Designing a minibinder against an Actinomycetes phosphodiesterase

Target, a phosphodiesterase from Actinomycetes (possibly a single domain of it): MNEEYTPTERAVTVAAGGAGAVLAGVFGAWARFRGKPLHPDGGVREATLEREGSLVRTGVPWIDEPGTDDCLVRLSRATGVPAPLPDVHGLALRVPRADGGHGDVLVSTTGTGRLTRFLLVATRETTGAAHTTLVPYRTPTGPLLLAFFPRDEETFRLAHARPRGAWTPFATLHVKGEASTTGDEEIAFDPMTNRLPELEQYPWVAKLREGAYRASRRARHDDRTHP

Starting binder, 90 residues: MLKELLDALYEAFEELVKSIEEDDNSEDTQEYIDALRKVFNKLYKAAKDKADDDDDDDDDDDDDPFSPFSLYGAIYQLISIFVIFFIIAR

Folding the sequences together gives this model.
């Protein structure tokens, strides 16, 4: 039985059909890469998030209220291109919840202006660019982007913005030294299921990411069956 | 060939927007779509203007190919908008 194409799969098909092998090649290459650390030990570090709270109310307690969170952080290169070549970098943050669960936030290196916050940026080092969510969270006050502005190799300033709005800081993340090597590779950051209160995912975000995963899997199957 | 690539990217972007709107047509989602459309349109116009400008002369040595608004920079960034949705969390 043929599966119906998802919206994301349709967009990929349209792009490939109009541009030929160039776009199909680009999407195929990206479909085979996953954002994961290249370091053998997984690269997870302990971190402390000190939140002073946002002066602009968002309706998200984690953003609006002061506090201190003992977090985990993983730094990665998104395409797996080895250093020293530039790549899009990723940061995964795990925040503990009061109920014993956790919330995961993923960000990638981008610009920070009103336009460039939606554009991926390749850098040689993690500190070469800010990291943003690229897609919005659903919150009580509307769509919200998050950004992690590097202050140095171990310190990030967290801020939020509406899609076209100014960045409002609310926290500082202090990444601690080298993380444990054993067991860290067992941690899977999943921002779709592990969410902070009132910092929700739009259903269309989840559907698009699922469609991208299915398209990626199909590309890997085609590559294997056409050696 | 360049015009065909730009047409395909434009069509793909409109399909992406349509897919989002079919799922969620709220004002919140439209705020995000409007922001994304503004950056897409600016990149698309930059690429299209460069593609039409002096194609026969082919003397673009003066251009910075790494600028996001150069021909190659704009095309690269237009493609990267779709990559956002292919990044899979681990």
């Amino acid at each position: 039985m043929n599966e119906e194409y998802t919206p994301t799969e349709r967009a990929v098909t349209v792009a490939a059909g109009g541009a030929g092998a160039v776009l199909a090649g680009v999407f195929g290459a990206w479909a085979r890469f996953r954002g994961k650390p290249l370091h053998p030990d997984g690269g997870v570090r302990e971190a402390t998030l000190e939140r002073e709270g946002s002066l602009v109310r968002t309706g998200v307690p984690w953003i609006d209220e002061p506090g201190t969170d003992d977090c985990l952080v993983r730094l990665s290169r998104a395409t797996g291109v080895p250093a020293p070549l530039p790549d899009v970098h990723g940061l995964a943050l795990r925040v503990p919840r009061a109920d014993g669960g956790h919330g995961d936030v993923l960000v990638s290196t981008t610009g920070t202006g009103r336009l460039t916050r939606f554009l991926l940026v390749a850098t040689r080092e993690t500190t070469g660019a800010a990291h943003t969510t690229l897609v919005p969270y659903r919150t009580p006050t509307g769509p919200l982007l998050l950004a992690f502005f590097p202050r140095d190799e171990e310190t990030f300033r967290l801020a939020h913005a509406r899609p076209r709005g100014a960045w409002t800081p609310f926290a500082t993340l202090h990444v601690k030294g080298e993380a444990s090597t054993t067991g860290d590779e067992e941690i899977a950051f999943d921002p779709m299921t592990n969410r902070l209160p009132e910092l929700e995912q739009y259903p269309w975000v989840a559907k698009l990411r699922e469609g991208a995963y299915r398209a990626s899997r199909r590309a890997r199957h085609d590559d294997r069956t056409h050696p | 060939m360049l015009k065909e690539l730009l047409d395909a990217l434009y069509e793909a972007f409109e399909e992406l927007v349509k897919s989002i709107e079919e799922d969620d047509n709220s004002e919140d989602t439209q705020e995000y779509i409007d922001a994304l459309r503004k950056v897409f349109n600016k990149l698309y116009k930059a690429a299209k203007d460069k593609a039409d400008d002096d194609d026969d002369d082919d003397d673009d040595d003066d251009d910075d190919p790494f600028s996001p608004f150069s021909l190659y920079g704009a095309i690269y960034q237009l493609i990267s908008i779709f990559v956002i949705f292919f990044i899979i969390a681990r």

All structures and outcomes below are computed by a model, and none has been tested experimentally.

Trial 1. D24S+I88V is made on the starting binder, the first parent. D24, in a loop, rests against target W204, while I88 in helix 3 has no lasting contact. The pair is expected to reduce affinity and is dropped. V88 reaches target R209, but S24 lets go of W204, and binder Y32 loses its hydrogen bond to the backbone of target L134 and its contact with V135. Binder E31 also leaves target P143. These losses probably outweigh the one gain.

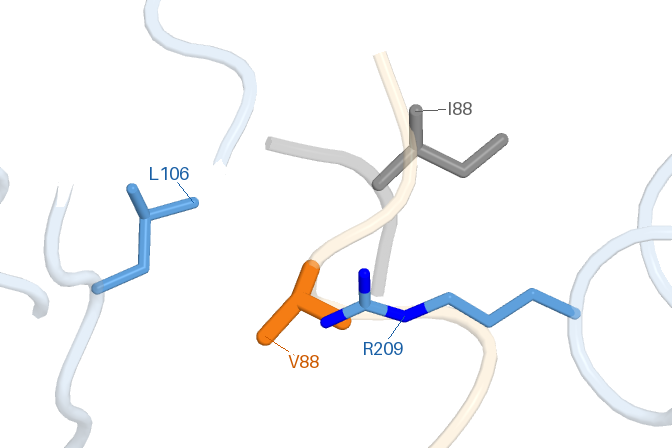
I88V near target L106 and R209, with the old binder overlaid on the new pose; in all close-ups the old side chain is gray, the new one orange and the target's residues blue. Here and below, any dashes link polar atoms that lie close in one sampled model; the text goes by what most predictions agree on, which may be fewer bonds.

Trial 2. In E15A+Y32H, E15 of helix 1 touches only target A11. Y32 of helix 2 lies among target F118, V135, P136, P163 and W204 and hydrogen-bonds to the L134 backbone. The change is predicted to be severely damaging, and the parent stays. The variant cannot be placed reliably on the target. Histidine is shorter and more polar than tyrosine and may fill this hydrophobic site poorly, although E15A could contribute.

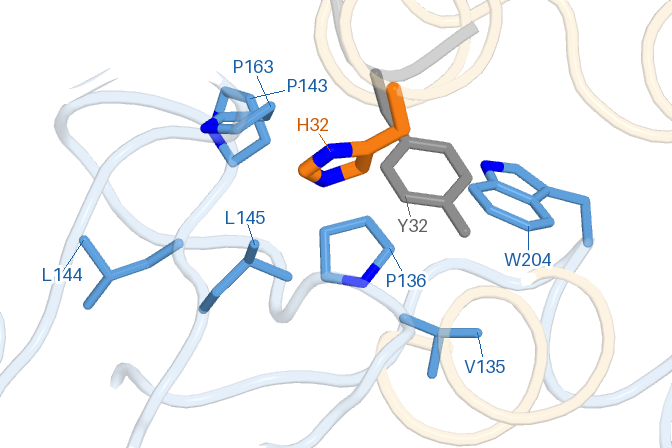
Y32H, overlaid on the parent's pose, with target V135, P136, P143, P163 and W204.

Trial 3. E11N+L16F alters two helix 1 residues, which lie against target V14 and L208, respectively. The replacements are predicted to be tolerated but bring no gain, so neither is kept. N11 only grazes V14, while F16 holds L208 and extends to target P7. Binder I20 loses L208, so the larger ring seems to redistribute packing more than add to it.

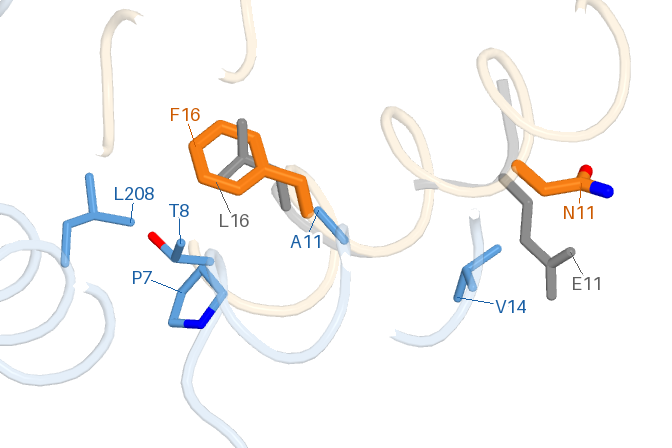
L16F and E11N beside target P7, T8, A11, V14 and L208.

Trial 4. T29I+I79M replaces a helix 2 threonine that hydrogen-bonds to and leans on target W204, and a helix 3 isoleucine touching target L23 and V26. Affinity is expected to stay about the same, and the parent is retained. The binder shifts, with I29 now against target P143 and Y202, and M79 against target A15, L23 and F27. New hydrophobic contacts may offset the lost hydrogen bond.

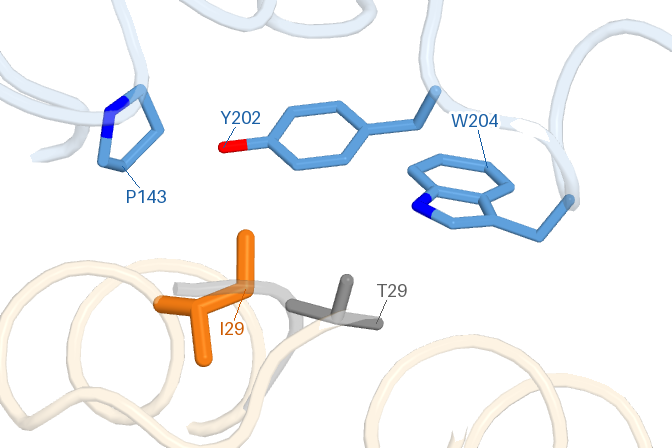
T29I with target P143, Y202 and W204.

Trial 5. The replacements are K38D+V83T. K38 in helix 2 holds its positive charge close to target R164, and V83 in helix 3 sits on target W30. This pair is predicted to be advantageous and becomes the parent. D38 contacts target L115, T83 moves to target F27, and binder D34 gains a backbone hydrogen bond to R164. Relief of the repulsion between lysine and arginine is a likely reason, but the two replacements are not tested separately.

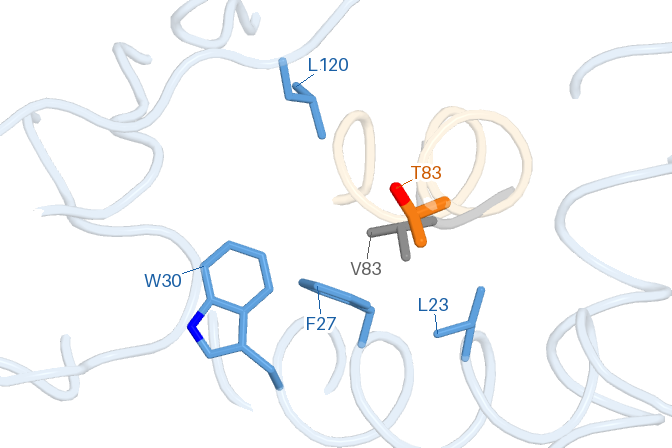
V83T among target L23, F27, W30 and L120.

Trial 6. F85I+A89L changes the end of helix 3, where F85 lies on target W204 and L208, and A89 just brushes target R34 and L106. A reduction in affinity is expected, so the pair is set aside. I85 keeps L208 and picks up target R209 but loses W204, and L89 finds no stable partner. The branched isoleucine probably cannot span the hydrophobic surface that the phenyl ring covers.

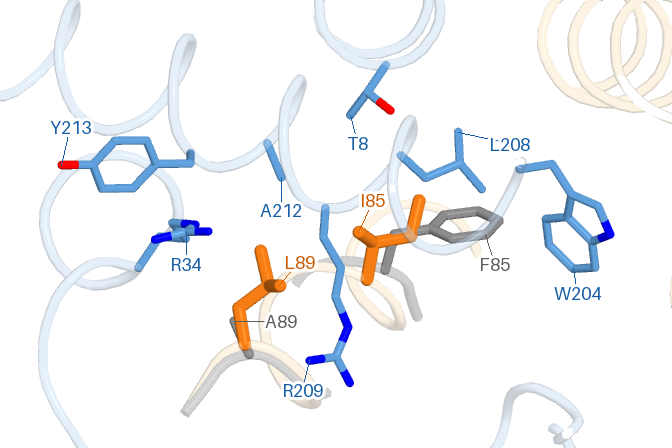
A89L and F85I with target R34, W204, L208, R209, A212 and Y213.

Trial 7. D28N+E31R acts on the start of helix 2. Both old residues touch target P143, and E31 also contacts target P163 and forms a salt bridge with R162. The prediction is that the pair is highly damaging, and it is discarded. No dependable binding mode emerges. Removing one negative charge and reversing another next to target R162 and R164 plausibly turns attraction into repulsion.

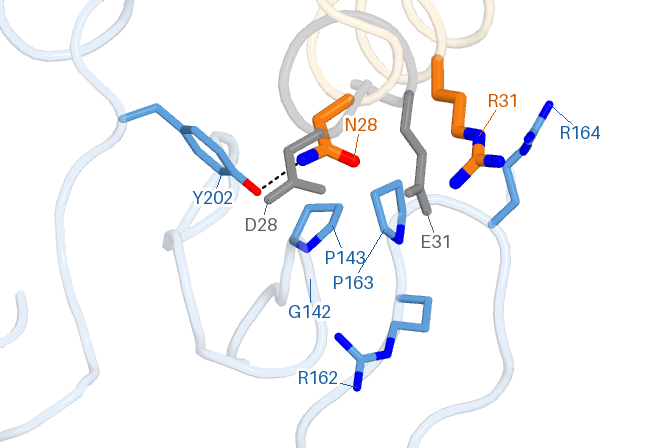
D28N and E31R near target P143, R162, P163, R164 and Y202.

Trial 8. In V39T+R90Q, V39 of helix 2 nestles against target L115, F118 and L119, while the terminal R90 skims target R34, G35, R74 and F189. The pair is expected to enhance affinity and is carried forward as the parent. T39 keeps L115 and L119 and adds a hydrogen bond to the L115 backbone, and Q90 settles on target W30. Binder D38 trades its L115 contact for a salt bridge with target R164, and binder L43 reaches L119. Threonine offers a hydroxyl in a valine-like shape, and glutamine removes a positive charge near target arginines, so either may help.

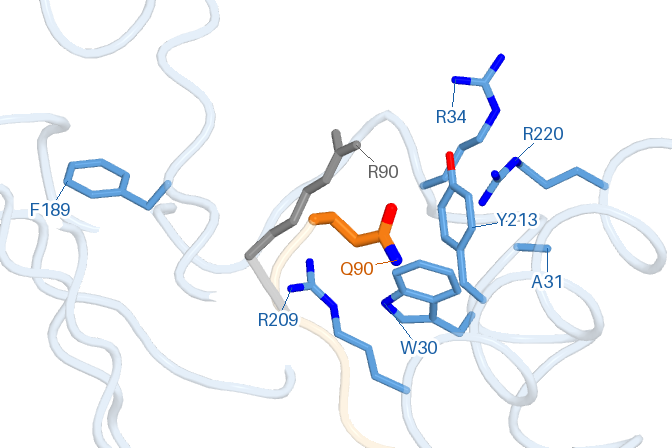
R90Q with target W30, R34, F189, R209, Y213 and R220.

Trial 9. A35F+T39D involves successive turns of helix 2. A35 fits against target F118 and P163, and T39 makes the contacts with target L115 and L119 just described. A large drop in affinity is expected, and the parent stands. The model gives no trustworthy placement. Phenylalanine may be too bulky for the alanine's space, and aspartate would press a charge against leucines; either could be enough.

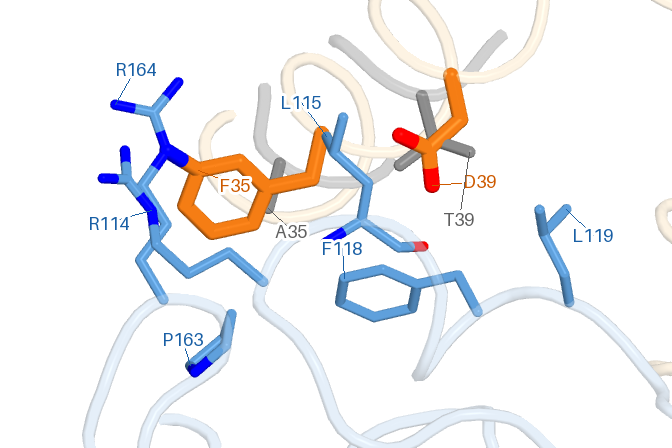
A35F and T39D with target R114, L115, F118, L119, P163 and R164.

Trial 10. L43K+Q77K replaces two residues that touch target L119, one in helix 2 and one in helix 3. Q77 also hydrogen-bonds to the backbone of target L120. Both lysines together are predicted to be tolerated, without an improvement that would displace the parent. Each still lies on L119, presumably through its long aliphatic stem. The hydrogen bond disappears, which suggests it is dispensable, though binder T39 and T83 gain contacts with target F118 and W30 that may compensate.

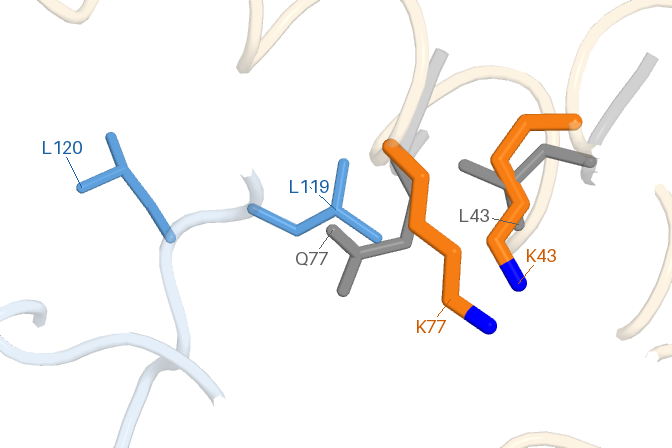
Q77K and L43K beside target L119 and L120.

Trial 11. For K42L+F86L, the old contacts are target L115 for K42 in helix 2, and target F27 and A212 for F86 in helix 3. The expected effect on affinity is negligible, and the parent is unchanged. L42 nearly loses L115, while L86 keeps both partners and adds target W30. Leucine appears to be an adequate stand-in for the ring at 86.

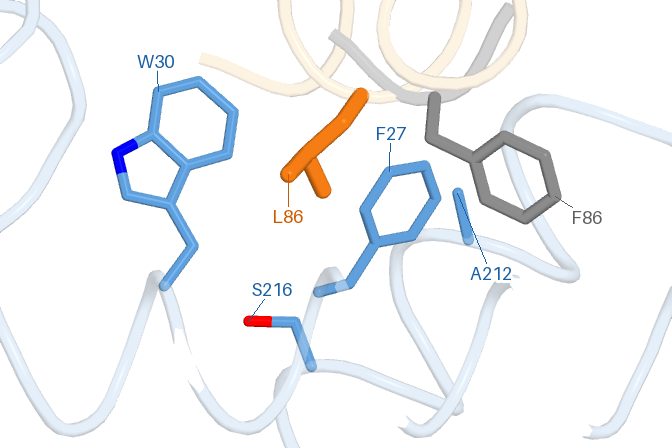
F86L, with the old binder overlaid on the new pose, near target F27, W30, A212 and S216.

Trial 12. D28F+D34V exchanges two helix 2 aspartates, D28 against target P143 and D34 at the fringe of target R164. This is predicted to be very damaging and is not kept. The complex has no reliable pose. As in trial 7, D28 and a second acid are lost together near target arginines, pointing to a need for negative charge here. Crowding by F28 is also possible.

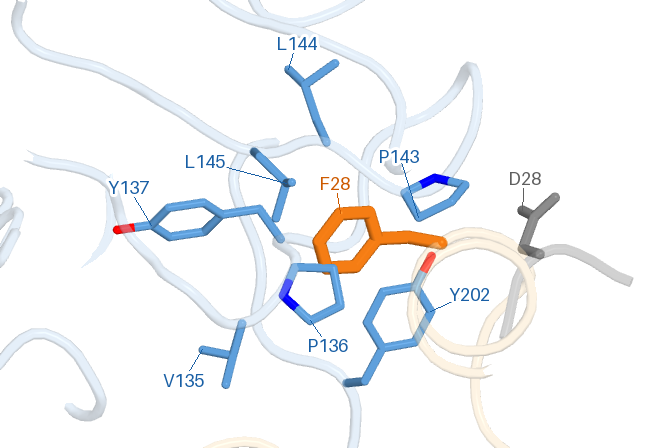
D28F, overlaid on the parent's pose, with target V135, P136, Y137, P143 and Y202.

Trial 13. With L36R+Q77E, helix 2 gives up a leucine resting on target F118, and helix 3 the glutamine that touches target L119 and bonds to the L120 backbone. Affinity is expected to fall sharply, so the parent remains. The variant cannot be docked with any certainty. Since position 77 accepts lysine without that bond, arginine against the hydrophobic F118 is the likelier cause, though a cost from glutamate's negative charge is not excluded.

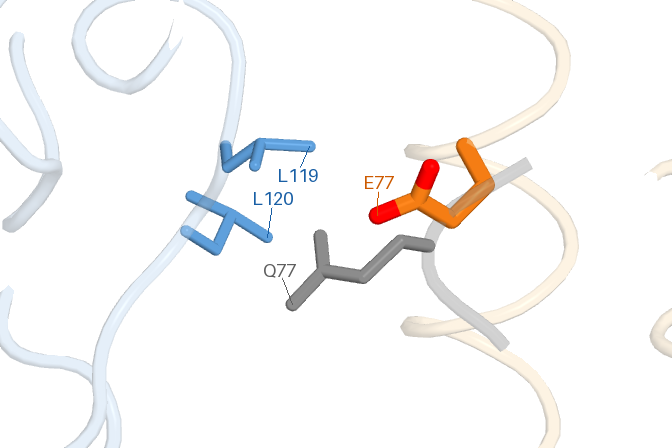
Q77E next to target L119 and L120.

Trial 14. Y76F+F82V changes two helix 3 residues, neither in sustained contact with the target in the parent. The pair is predicted to be advantageous and becomes the new parent. F76 and V82 make no lasting contact either. Elsewhere, binder T39 gains target F118, binder P68 gains target L119 and binder F86 gains target T8, while binder L43 loses L119. The contacts do not clearly explain the result; altered packing within the binder is one possibility.

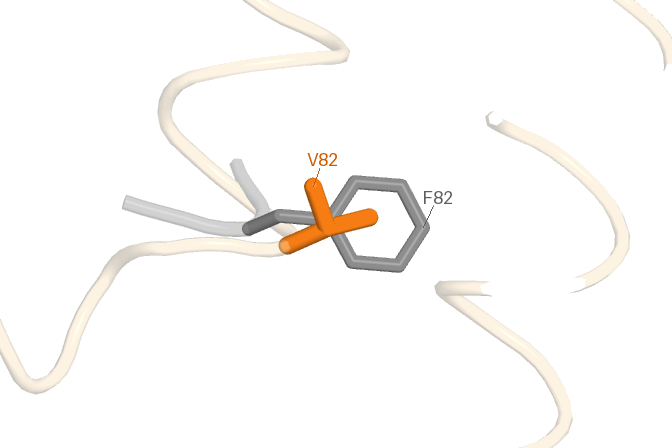
F82V, with no target residue near enough to be drawn.

Trial 15. T29S+Y32V shortens two helix 2 side chains. T29 hydrogen-bonds to target W204, and Y32 bonds to the target L134 backbone while touching F118, V135, P136, P163 and W204. The replacements are predicted to be damaging and are left behind. The binder shifts, S29 loses its hold, and V32 touches only target P136, P143 and W204. The T29 hydrogen bond is lost without net cost in trial 4, so the missing tyrosine is the stronger suspect, consistent with trial 2.

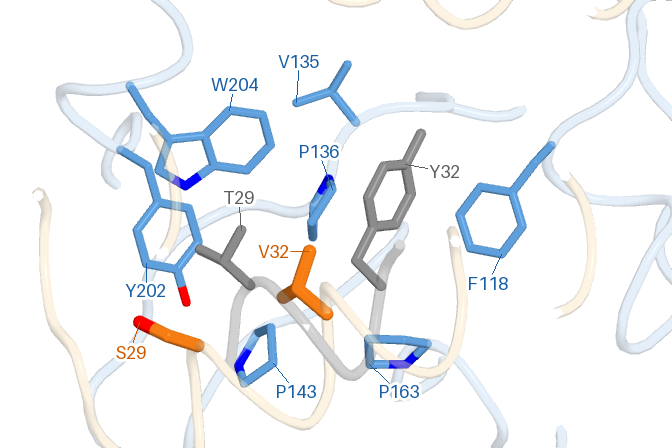
Y32V and T29S among target F118, V135, P136, P143, P163, Y202 and W204.

Trial 16. D49K+F86E pairs a helix 2 residue that has no regular target partner with F86, now touching target T8, F27, W30, A212 and A215. Little change in affinity is expected, and the parent is kept. K49 stays out of contact. E86 retains only A212 but gains a backbone hydrogen bond to target R34. That bond and new contacts from binder L5 and L9 to target L23 may make up for the lost ring.

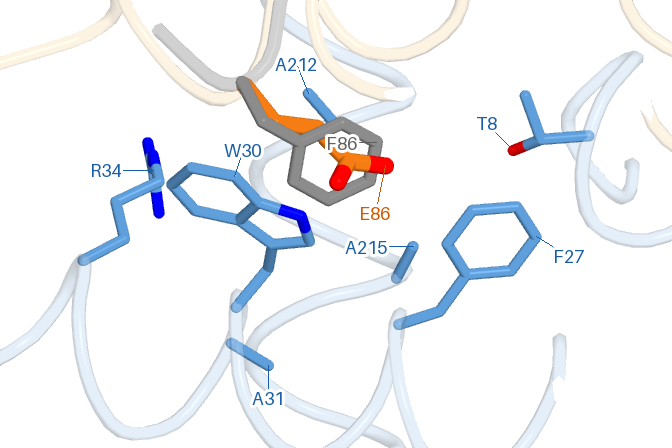
F86E with target T8, F27, W30, R34, A212 and A215.

The best design is the variant from trial 14, carrying K38D+V39T+Y76F+F82V+V83T+R90Q. It is predicted to bind far better than the starting binder, with a confidently modelled interface.

Final binder: MLKELLDALYEAFEELVKSIEEDDNSEDTQEYIDALRDTFNKLYKAAKDKADDDDDDDDDDDDDPFSPFSLYGAIFQLISIVTIFFIIAQ

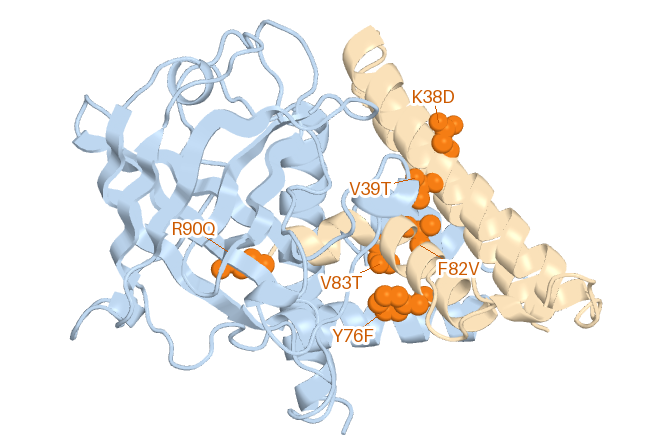
The whole final complex, with the target pale blue, the binder pale orange and side chains that differ from the start as orange spheres.

The predictions favor a binder whose helix 2 matches the target's hydrophobic patch and the arginines beside it, although every inference rests on paired replacements. They favor tyrosine at 32, filling the site around target F118, V135, P136, P163 and W204 and bonding to the L134 backbone. Alongside it they favor a small residue at 35, a hydrophobic one at 36, and threonine at 39 to reach the target L115 backbone. Acids suit binder positions 28, 31, 34 and 38; in the final model E31 pairs with target R162, and D38 with target R114 and R164. In helix 3, an aromatic ring at 85 is favored over target W204 and L208. Helix 1 covers the same two residues through L16, I20 and D23, whose salt bridge to target K207 is never varied.

Binder positions 11, 16, 29, 42, 43, 49, 77, 79 and 86 each accept at least one substitute, so many contacts do not necessarily make a residue essential. The predictions argue against smaller side chains at 32 or 85, bulk at 35, charge at 36 or 39, and stripping acids from, or adding positive charge to, the surface facing target R162 and R164.